This design problem starts from a target protein and a 90-residue helical minibinder already docked against it. The target is the putative redox protein fmp46, mitochondrial, from Schizosaccharomyces.

Target sequence: MFGLTTKRILTLFTKKRQTLVEQKLTEYMIAGEKTDNQMLHFKLQVETATPTLDQLNIMLSNIGKDKSDLLVAGATSIEDALTKYQHDNQLFRRPCLVDWDKGKVSPYSILLQTRDFSKLL

Starting binder: SSEVYKLIEEMMKELGIKNKMARKIKRRIKKNPKYIENFDKLVKALESESEDAEKYGDEIIIEADKDGLVKYMLMLILKAKGRQEEKRAQ

The predicted pose of the binder on its target:
Amino acid sequence: MFGLTTKRILTLFTKKRQTLVEQKLTEYMIAGEKTDNQMLHFKLQVETATPTLDQLNIMLSNIGKDKSDLLVAGATSIEDALTKYQHDNQLFRRPCLVDWDKGKVSPYSILLQTRDFSKLL
Amino acid sequence: SSEVYKLIEEMMKELGIKNKMARKIKRRIKKNPKYIENFDKLVKALESESEDAEKYGDEIIIEADKDGLVKYMLMLILKAKGRQEEKRAQ
């Protein structure tokens, strides 16, 4: 194999003008990236732009059609989410953490249900 | 309210917060009523999908910074939000 662990890439989609809660979440995610000794080998990308349409399509496909509302407010399906997003990209719910390598999408509300997040704290 | 305090205890168990730290958090919540007041407002705002939820979450963090509990209060705020979003998705 490689002999070195390849870091997985996480993207935290967050707002440009963050609440204090969002600021603290971002700080803890950045701190977790820098402390590799927690056995969480990842690179964090903090993104203030909303996802591209291709990124959103990947995210919707991975989270599942029944959970589209967790990514795009009011969405009832993947097609409905894409349509709503194209009309108003601010319907995209932030923050949202995405693990591109595993195809995992963790809307803000689900972040604490993964052991990866609890290790960062 | 006792309902909010019970919810906080349940969330601490779900988050795996150790008993010693959970007792410390409970003592601090009892000493500073702003925690219960703002958690109650937070939960109600989350249930009604009000933008005020952000304000009450921030108020909790302001108090937590004074008490050295930011990590744990952040975990509780996020858990409360997650529980409400799971209810809505069902």
């Amino acid at each position: 194999m490689f002999g070195l662990t390849t870091k997985r890439i996480l993207t935290l989609f967050t707002k440009k003008r963050q609440t204090l809660v969002e600021q603290k979440l971002t700080e803890y995610m950045i701190a977790g990236e820098k402390t590799d000794n927690q056995m969480l080998h990842f690179k964090l990308q903090v993104e203030t732009a909303t996802p591209t349409l291709d990124q959103l399509n990947i995210m919707l496909s991975n989270i599942g059609k029944d959970k589209s509302d967790l990514l795009v407010a009011g969405a009832t399906s993947i097609e409905d989410a894409l349509t709503k997003y194209q009309h108003d990209n601010q319907l995209f719910r932030r923050p949202c953490l995405v693990d591109w390598d595993k195809g995992k999408v963790s809307p803000y509300s689900i972040l604490l249900q993964t052991r990866d997040f609890s290790k960062l704290l | 309210s006792s309902e909010v305090y019970k919810l906080i205890e349940e969330m601490m168990k779900e988050l795996g917060i150790k008993n010693k730290m959970a007792r410390k958090i409970k003592r601090r919540i009892k000493k500073n009523p702003k925690y219960i007041e703002n958690f109650d407002k937070l939960v109600k705002a989350l249930e009604s999908e009000s933008e005020d939820a952000e304000k009450y979450g921030d108020e909790i963090i302001i108090e937590a910074d004074k008490d050295g509990l930011v990590k744990y209060m952040l975990m509780l705020i996020l858990k409360a939000k997650g529980r409400q979003e799971e209810k809505r998705a069902q």

The structures here are modelled and the outcomes are computed predictions; nobody has measured binding.

The starting binder uses helices 4 and 5 for most of its contacts. On helix 4, I61 rests on the target's L20, V21 and K24, while the D58 side chain hydrogen-bonds to the backbone of L20 and V21. E54 forms a salt bridge with K15 but also sits near E22, which carries the same charge. On helix 5, L78 lies against Y108, L112 and F117, K81 against Y108, and V70 and L74 against K24. Helix 1 adds L15, which meets L112. Each variant below changes the current lead, and only a variant predicted to be better replaces it.

## Trial 1: positions 61 and 78

What happens when I61L reshapes one greasy contact and L78E puts a negative charge where leucine meets the target's Y108, L112 and F117?

I61L + L78E is predicted to weaken binding greatly, so the starting design remains the current lead. The model no longer places the binder confidently, leaving no new contacts to read. A likely reason is that a charged side chain suits this largely hydrophobic patch poorly, though I61L may contribute.

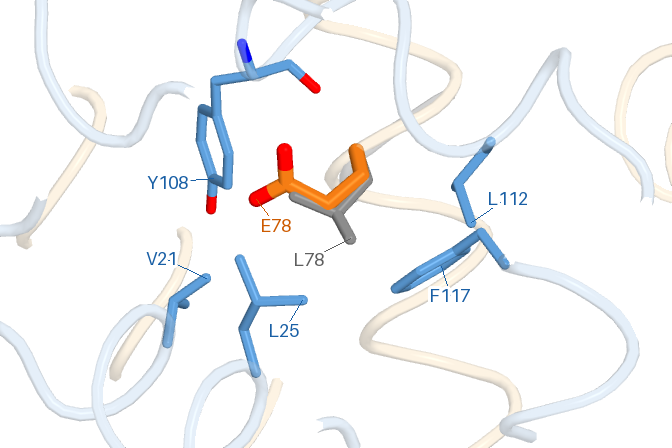
The L78E mutation laid onto the earlier design's pose, with the old side chain in gray, the new one in orange and the target's V21, L25, Y108, L112 and F117 in blue. Only one of the repeated predictions is pictured each time, with dashes for its possible hydrogen bonds; some don't hold up in repeat predictions, and the text doesn't count them.

## Trial 2: positions 15 and 81

L15 touches the target's L112, and K81 lies against Y108. Does L15F + K81R, which brings in an aromatic ring and exchanges one positive side chain for another, help or hurt?

This variant is predicted to strengthen binding and becomes the current lead. R81 still lies against Y108 and now hydrogen-bonds to it, whereas F15 has no steady contact with the target here. Arginine's larger polar group may favor the new bond, but the two mutations are not separated.

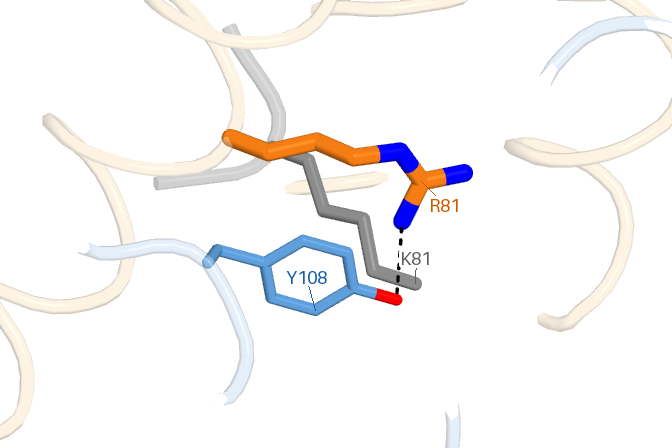
The K81R mutation beside the target's Y108.

## Trial 3: positions 54 and 61

E54 pairs with the target's K15 and touches T19; I61 covers L20 and K24. How much does the binder depend on these side chains, if E54G removes one and I61S makes the other small and polar?

The predicted loss is large, and the current lead stands. E54G + I61S has no reliable modelled placement, so its contacts cannot be compared. Glycine can't supply the charge or bulk of glutamate, and that may be part of the problem.

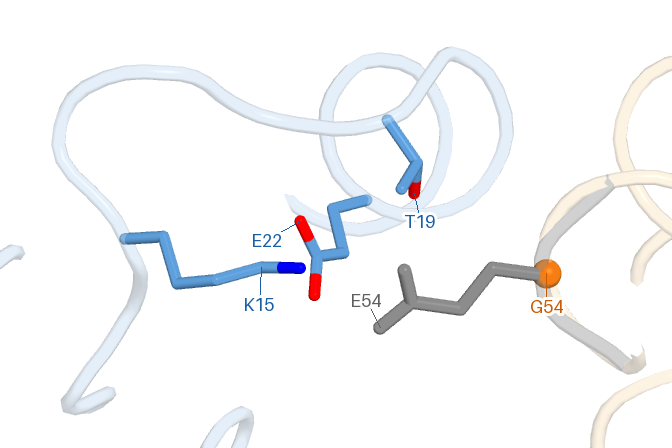
The E54G mutation laid onto the earlier design's pose, near the target's K15, T19 and E22.

## Trial 4: positions 65 and 70

D65 makes no steady contact, while V70 rests on the target's K24. Could D65E + V70A, one side chain longer and the other shorter, rearrange the surroundings of that lysine usefully?

It is predicted to strengthen binding, and this variant takes over as the current lead. E65 now lies against K24 and forms a salt bridge with it; A70 only grazes Y28, and E54 loses its salt bridge with K15. The likely gain is the new pairing of opposite charges, although V70A came along with it.

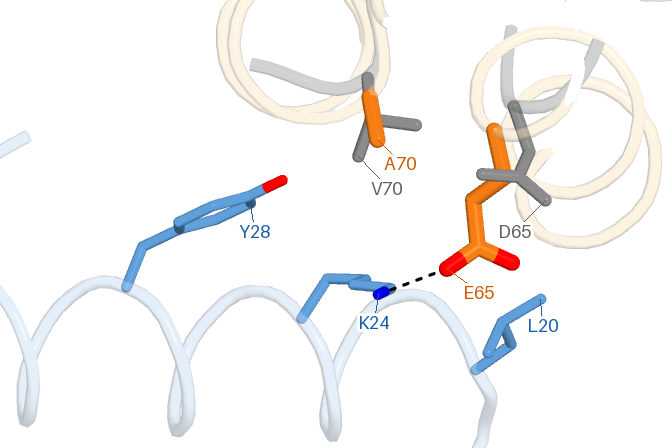
The D65E and V70A mutations near the target's L20, K24 and Y28.

## Trial 5: positions 61 and 65

I61 covers the target's L20, V21 and K24, and E65 holds K24 through a salt bridge. What does I61L + E65G do, keeping grease at one position but removing the side chain at the other?

The variant is predicted to weaken binding, and the current lead stays. L61 keeps all three of its neighbors, but G65 has no steady contact. Loss of the charge pairing with K24 is a plausible cause, even though E54 regains its salt bridge with K15.

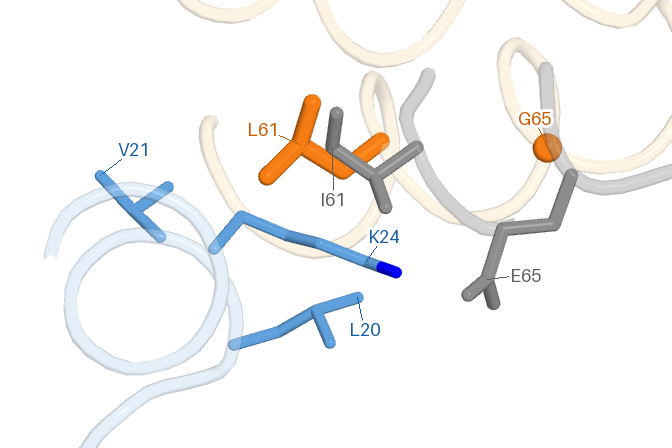
The I61L and E65G mutations near the target's L20, V21 and K24.

## Trial 6: positions 54 and 86

E54 touches the target's T19 close to the like-charged E22, and E86 hydrogen-bonds to Q113. Is it better to ease the crowding with E54H and turn greasy with E86L?

Binding is predicted to weaken, so the current lead is kept. H54 still touches T19, L86 only skims L70, and E85 loses I110. Leucine's side chain cannot hydrogen-bond to Q113, which may account for some of the loss.

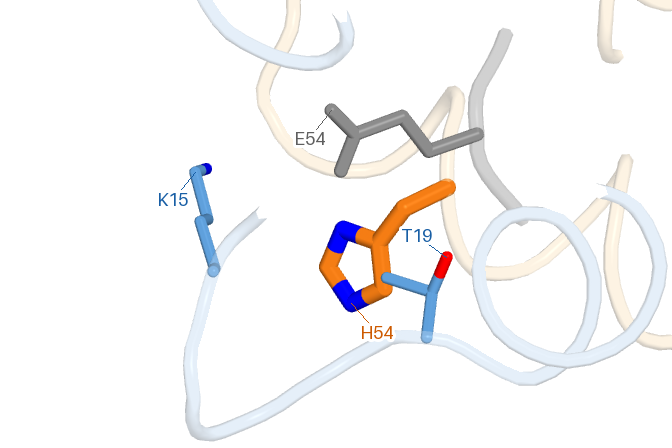
The E54H mutation near the target's K15 and T19.

## Trial 7: positions 58 and 70

The D58 side chain hydrogen-bonds to the backbone of the target's L20 and V21, while A70 just grazes Y28. Can D58A + A70F trade that polar grip for a large aromatic ring nearby?

The computed answer is a large weakening, with no change of lead. The variant loses its confident placement altogether. Alanine's side chain can't make D58's hydrogen bonds, a likely contributor, but the bulky F70 is not ruled out.

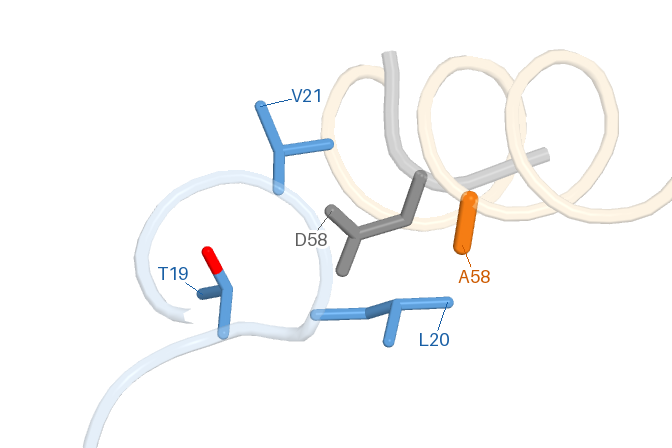
The D58A mutation near the target's T19, L20 and V21.

## Trial 8: positions 61 and 85

I61 sits over the target's L20, V21 and K24, and E85 lies against S109 and I110. If hydrophobic contact matters here, does more of it help, as in I61W + E85Y?

It is predicted to weaken binding greatly, leaving the current lead in place. Again the model gives no trustworthy pose. Tryptophan is much larger than isoleucine and may not fit at position 61, though E85Y could share the blame.

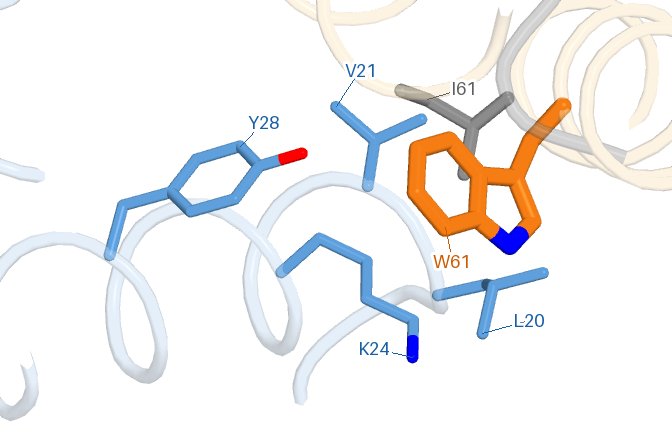
The I61W mutation near the target's L20, V21, K24 and Y28.

## Trial 9: positions 61 and 81

I61 covers the target's L20, V21 and K24, and R81 lies on Y108. How costly can I61L + R81K be, when both mutations preserve the general character of the side chain?

Very costly, by prediction: binding weakens greatly and the current lead holds. Yet L61 and K81 keep the same neighbors. The visible losses are elsewhere, in the backbone hydrogen bond between G82 and S109 and in E85's contact with I110. The direct contacts at the mutated positions do not explain the size of the drop.

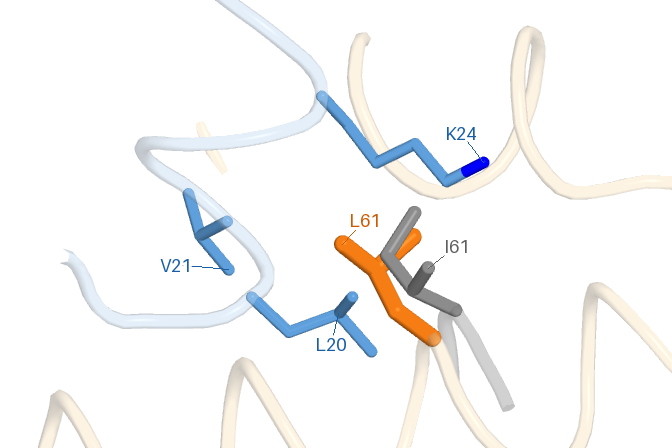
The I61L mutation near the target's L20, V21 and K24.

## Trial 10: positions 65 and 78

E65 forms a salt bridge with the target's K24, and L78 now lies against Y108, L111 and L112. Would E65A + L78R, with a positive charge at position 78, be tolerated?

The variant is predicted to weaken binding greatly and does not displace the current lead. No confident arrangement survives. Charge among these mainly hydrophobic neighbors is a likely problem, while E65A also removes a salt bridge.

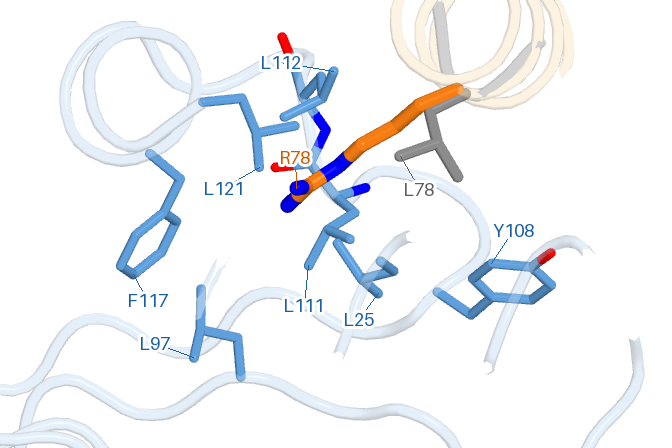
The L78R mutation laid onto the earlier design's pose, near the target's L25, L97, Y108, L111, L112, F117 and L121.

## Trial 11: positions 61 and 83

I61 rests on the target's L20, V21 and K24; R83 only brushes Q113. What follows from I61T + R83Q, which makes position 61 smaller and more polar?

Binding is predicted to weaken, and the current lead remains. T61 reaches only L20, and Q83 has no steady contact. L78, G82 and E85 also lose contacts, while E54 regains its salt bridge with K15. Threonine's smaller hydrophobic surface probably hurts at position 61.

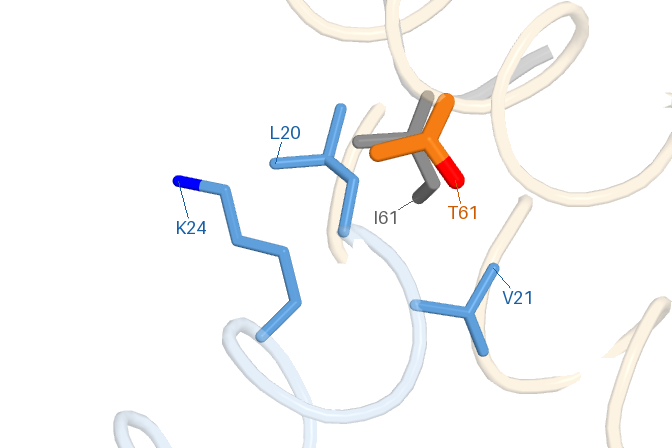
The I61T mutation near the target's L20, V21 and K24.

## Trial 12: positions 54 and 82

E54 touches the target's T19 near E22, and G82 shares a backbone hydrogen bond with S109. Does E54K + G82K gain from two added positive charges?

No: it is predicted to weaken binding greatly, and the current lead stays put. K54 still touches T19 but now sits near the like-charged K15. K82 lies against S109 and Q113, yet the backbone bond is gone. Repulsion at K15 may contribute.

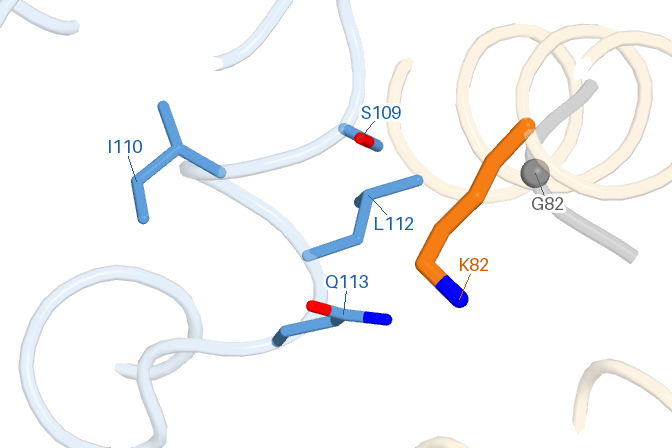
The G82K mutation near the target's S109, I110, L112 and Q113.

## Trial 13: positions 15 and 81

In the current lead, F15 rests on the target's L112 and R81 on Y108. What if F15L restores the original leucine while R81E reverses a charge?

A large weakening is predicted, so the current lead is retained. The whole pose shifts: L15 merely grazes S118, E81 moves to S109, and G82 loses its backbone bond. With so much moving at once, the contacts do not single out a cause.

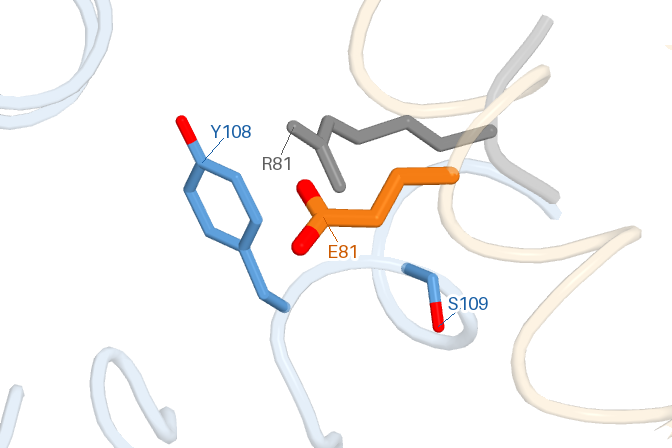
The R81E mutation near the target's Y108 and S109.

## Trial 14: positions 61 and 81

I61 covers the target's L20, V21 and K24, and R81 lies on Y108. Can I61V + R81I succeed with a slightly smaller greasy side chain and an uncharged one?

It is predicted to weaken binding greatly; the current lead is unchanged. V61 keeps L20 and V21 but loses K24, while I81 touches both Y108 and S109. E54 regains K15, but G82's backbone bond disappears. Valine's smaller size may explain the lost K24 contact, though not the whole drop.

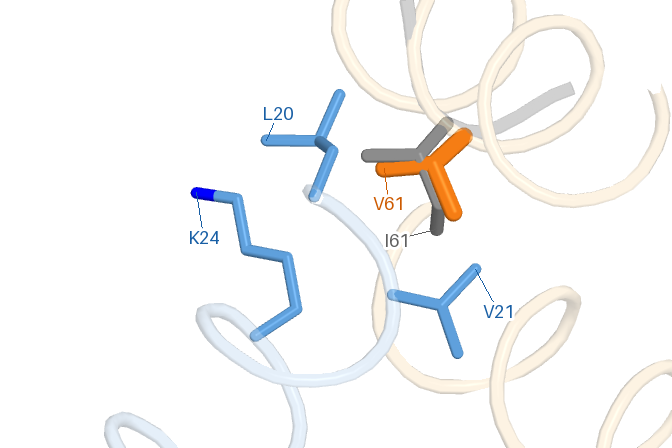
The I61V mutation near the target's L20, V21 and K24.

## Trial 15: positions 70 and 77

A70 barely meets the target's Y28, and I77 rests on V21. Does A70N + I77V improve matters by adding polarity at one position and trimming the other?

The variant is predicted to weaken binding, and the current lead continues. N70 only brushes K24 and Y28, V77 only brushes V21, and M75 loses L121. E54 regains its K15 salt bridge without rescuing the result. The smaller valine probably covers V21 less well.

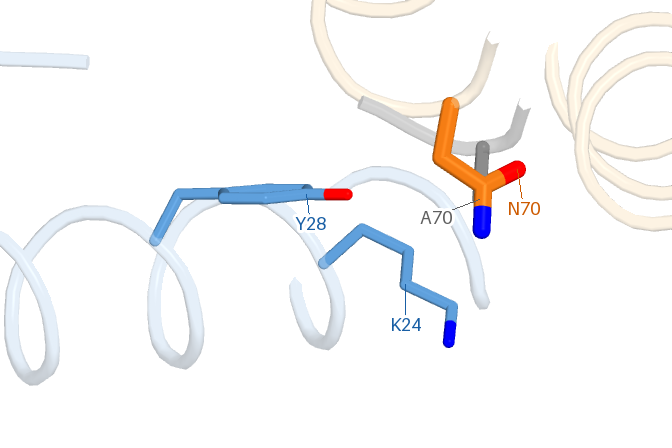
The A70N mutation near the target's K24 and Y28.

## Trial 16: positions 54 and 81

E54 touches the target's T19 near E22, and R81 lies on Y108. Is E54D + R81K gentle enough to pass, since both charges are preserved?

It is predicted to weaken binding, and the current lead remains. D54 keeps T19 without crowding E22, but K81 has no steady contact, and G82's backbone bond is lost. Losing Y108 may matter, although I61L + R81K also fares poorly with that contact intact.

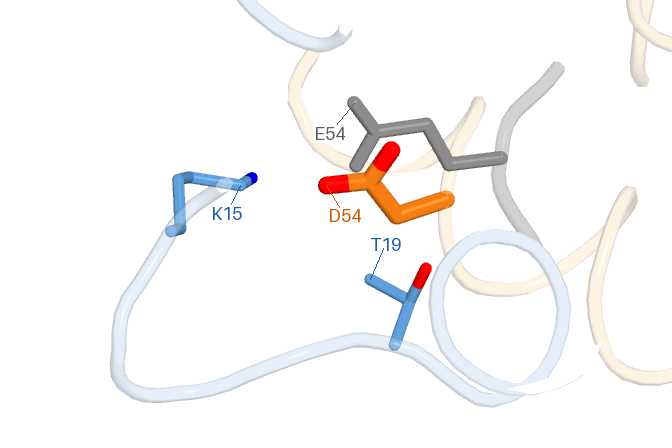
The E54D mutation near the target's K15 and T19.

## Trial 17: positions 58 and 79

The D58 side chain hydrogen-bonds to the backbone of the target's L20 and V21, and K79 hydrogen-bonds to Q113. Can D58G + K79M make up for lost polar contacts with a greasy one?

Binding is predicted to weaken greatly, and the current lead is kept. G58 only grazes L20 and V21; M79 gains L112 but gives up Q113. Glycine has no side chain to replace D58's hydrogen bonds, a likely part of the loss.

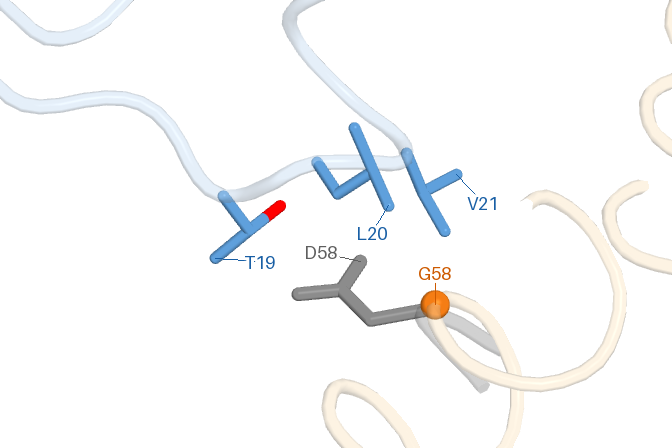
The D58G mutation near the target's T19, L20 and V21.

## The best design

The overall best is the variant from trial 4, carrying L15F, K81R, D65E and V70A. It is predicted to bind far more strongly than the starting design, with a confidently modelled interface.

Final binder: SSEVYKLIEEMMKEFGIKNKMARKIKRRIKKNPKYIENFDKLVKALESESEDAEKYGDEIIIEAEKDGLAKYMLMLILKARGRQEEKRAQ

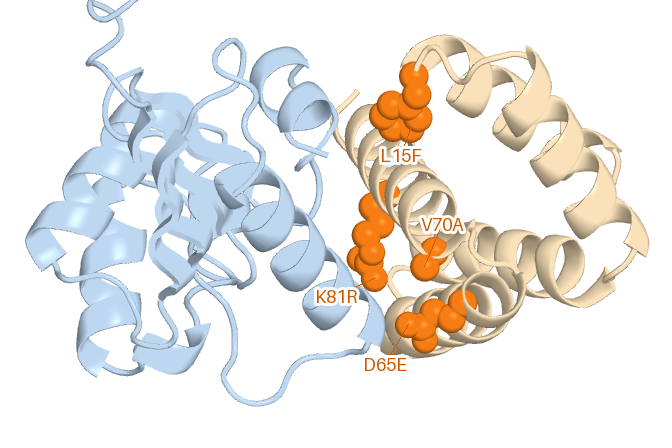
The whole final complex, with the target in pale blue, the binder in pale orange and the side chains that differ from the start shown as orange spheres.

## What this target wants from a binder

The predictions favor a greasy strip flanked by well-placed polar contacts. At position 61, isoleucine suits the target's L20, V21 and K24. Serine, threonine and tryptophan all fare worse, as do leucine and valine, but always alongside a second mutation. L78 should stay hydrophobic near Y108, L111 and L112, since both charged replacements cost the model its confident pose.

Position 58 favors aspartate, whose side chain holds the backbone of L20 and V21; alanine and glycine both come with large losses. Position 65 favors glutamate, long enough to pair with K24. Position 81 favors arginine beside Y108, with lysine, glutamate and isoleucine all appearing in weaker variants. A small alanine at position 70 belongs to the best design, while phenylalanine and asparagine there accompany losses.

Some lessons are less certain. Every replacement of E54 accompanies weaker predicted binding, yet its salt bridge with K15 returns in several weakened variants, so that bond alone is no guide. G82's backbone bond to S109 disappears in many weakened variants and seems worth protecting. E86 and K79, which both reach Q113, are each tested only once.

What to avoid is charge at position 78, small or polar side chains or a bulky tryptophan at 61, and loss of the acidic side chains at 58 and 65. Because every variant pairs two mutations, these are preferences to test singly, not proven rules.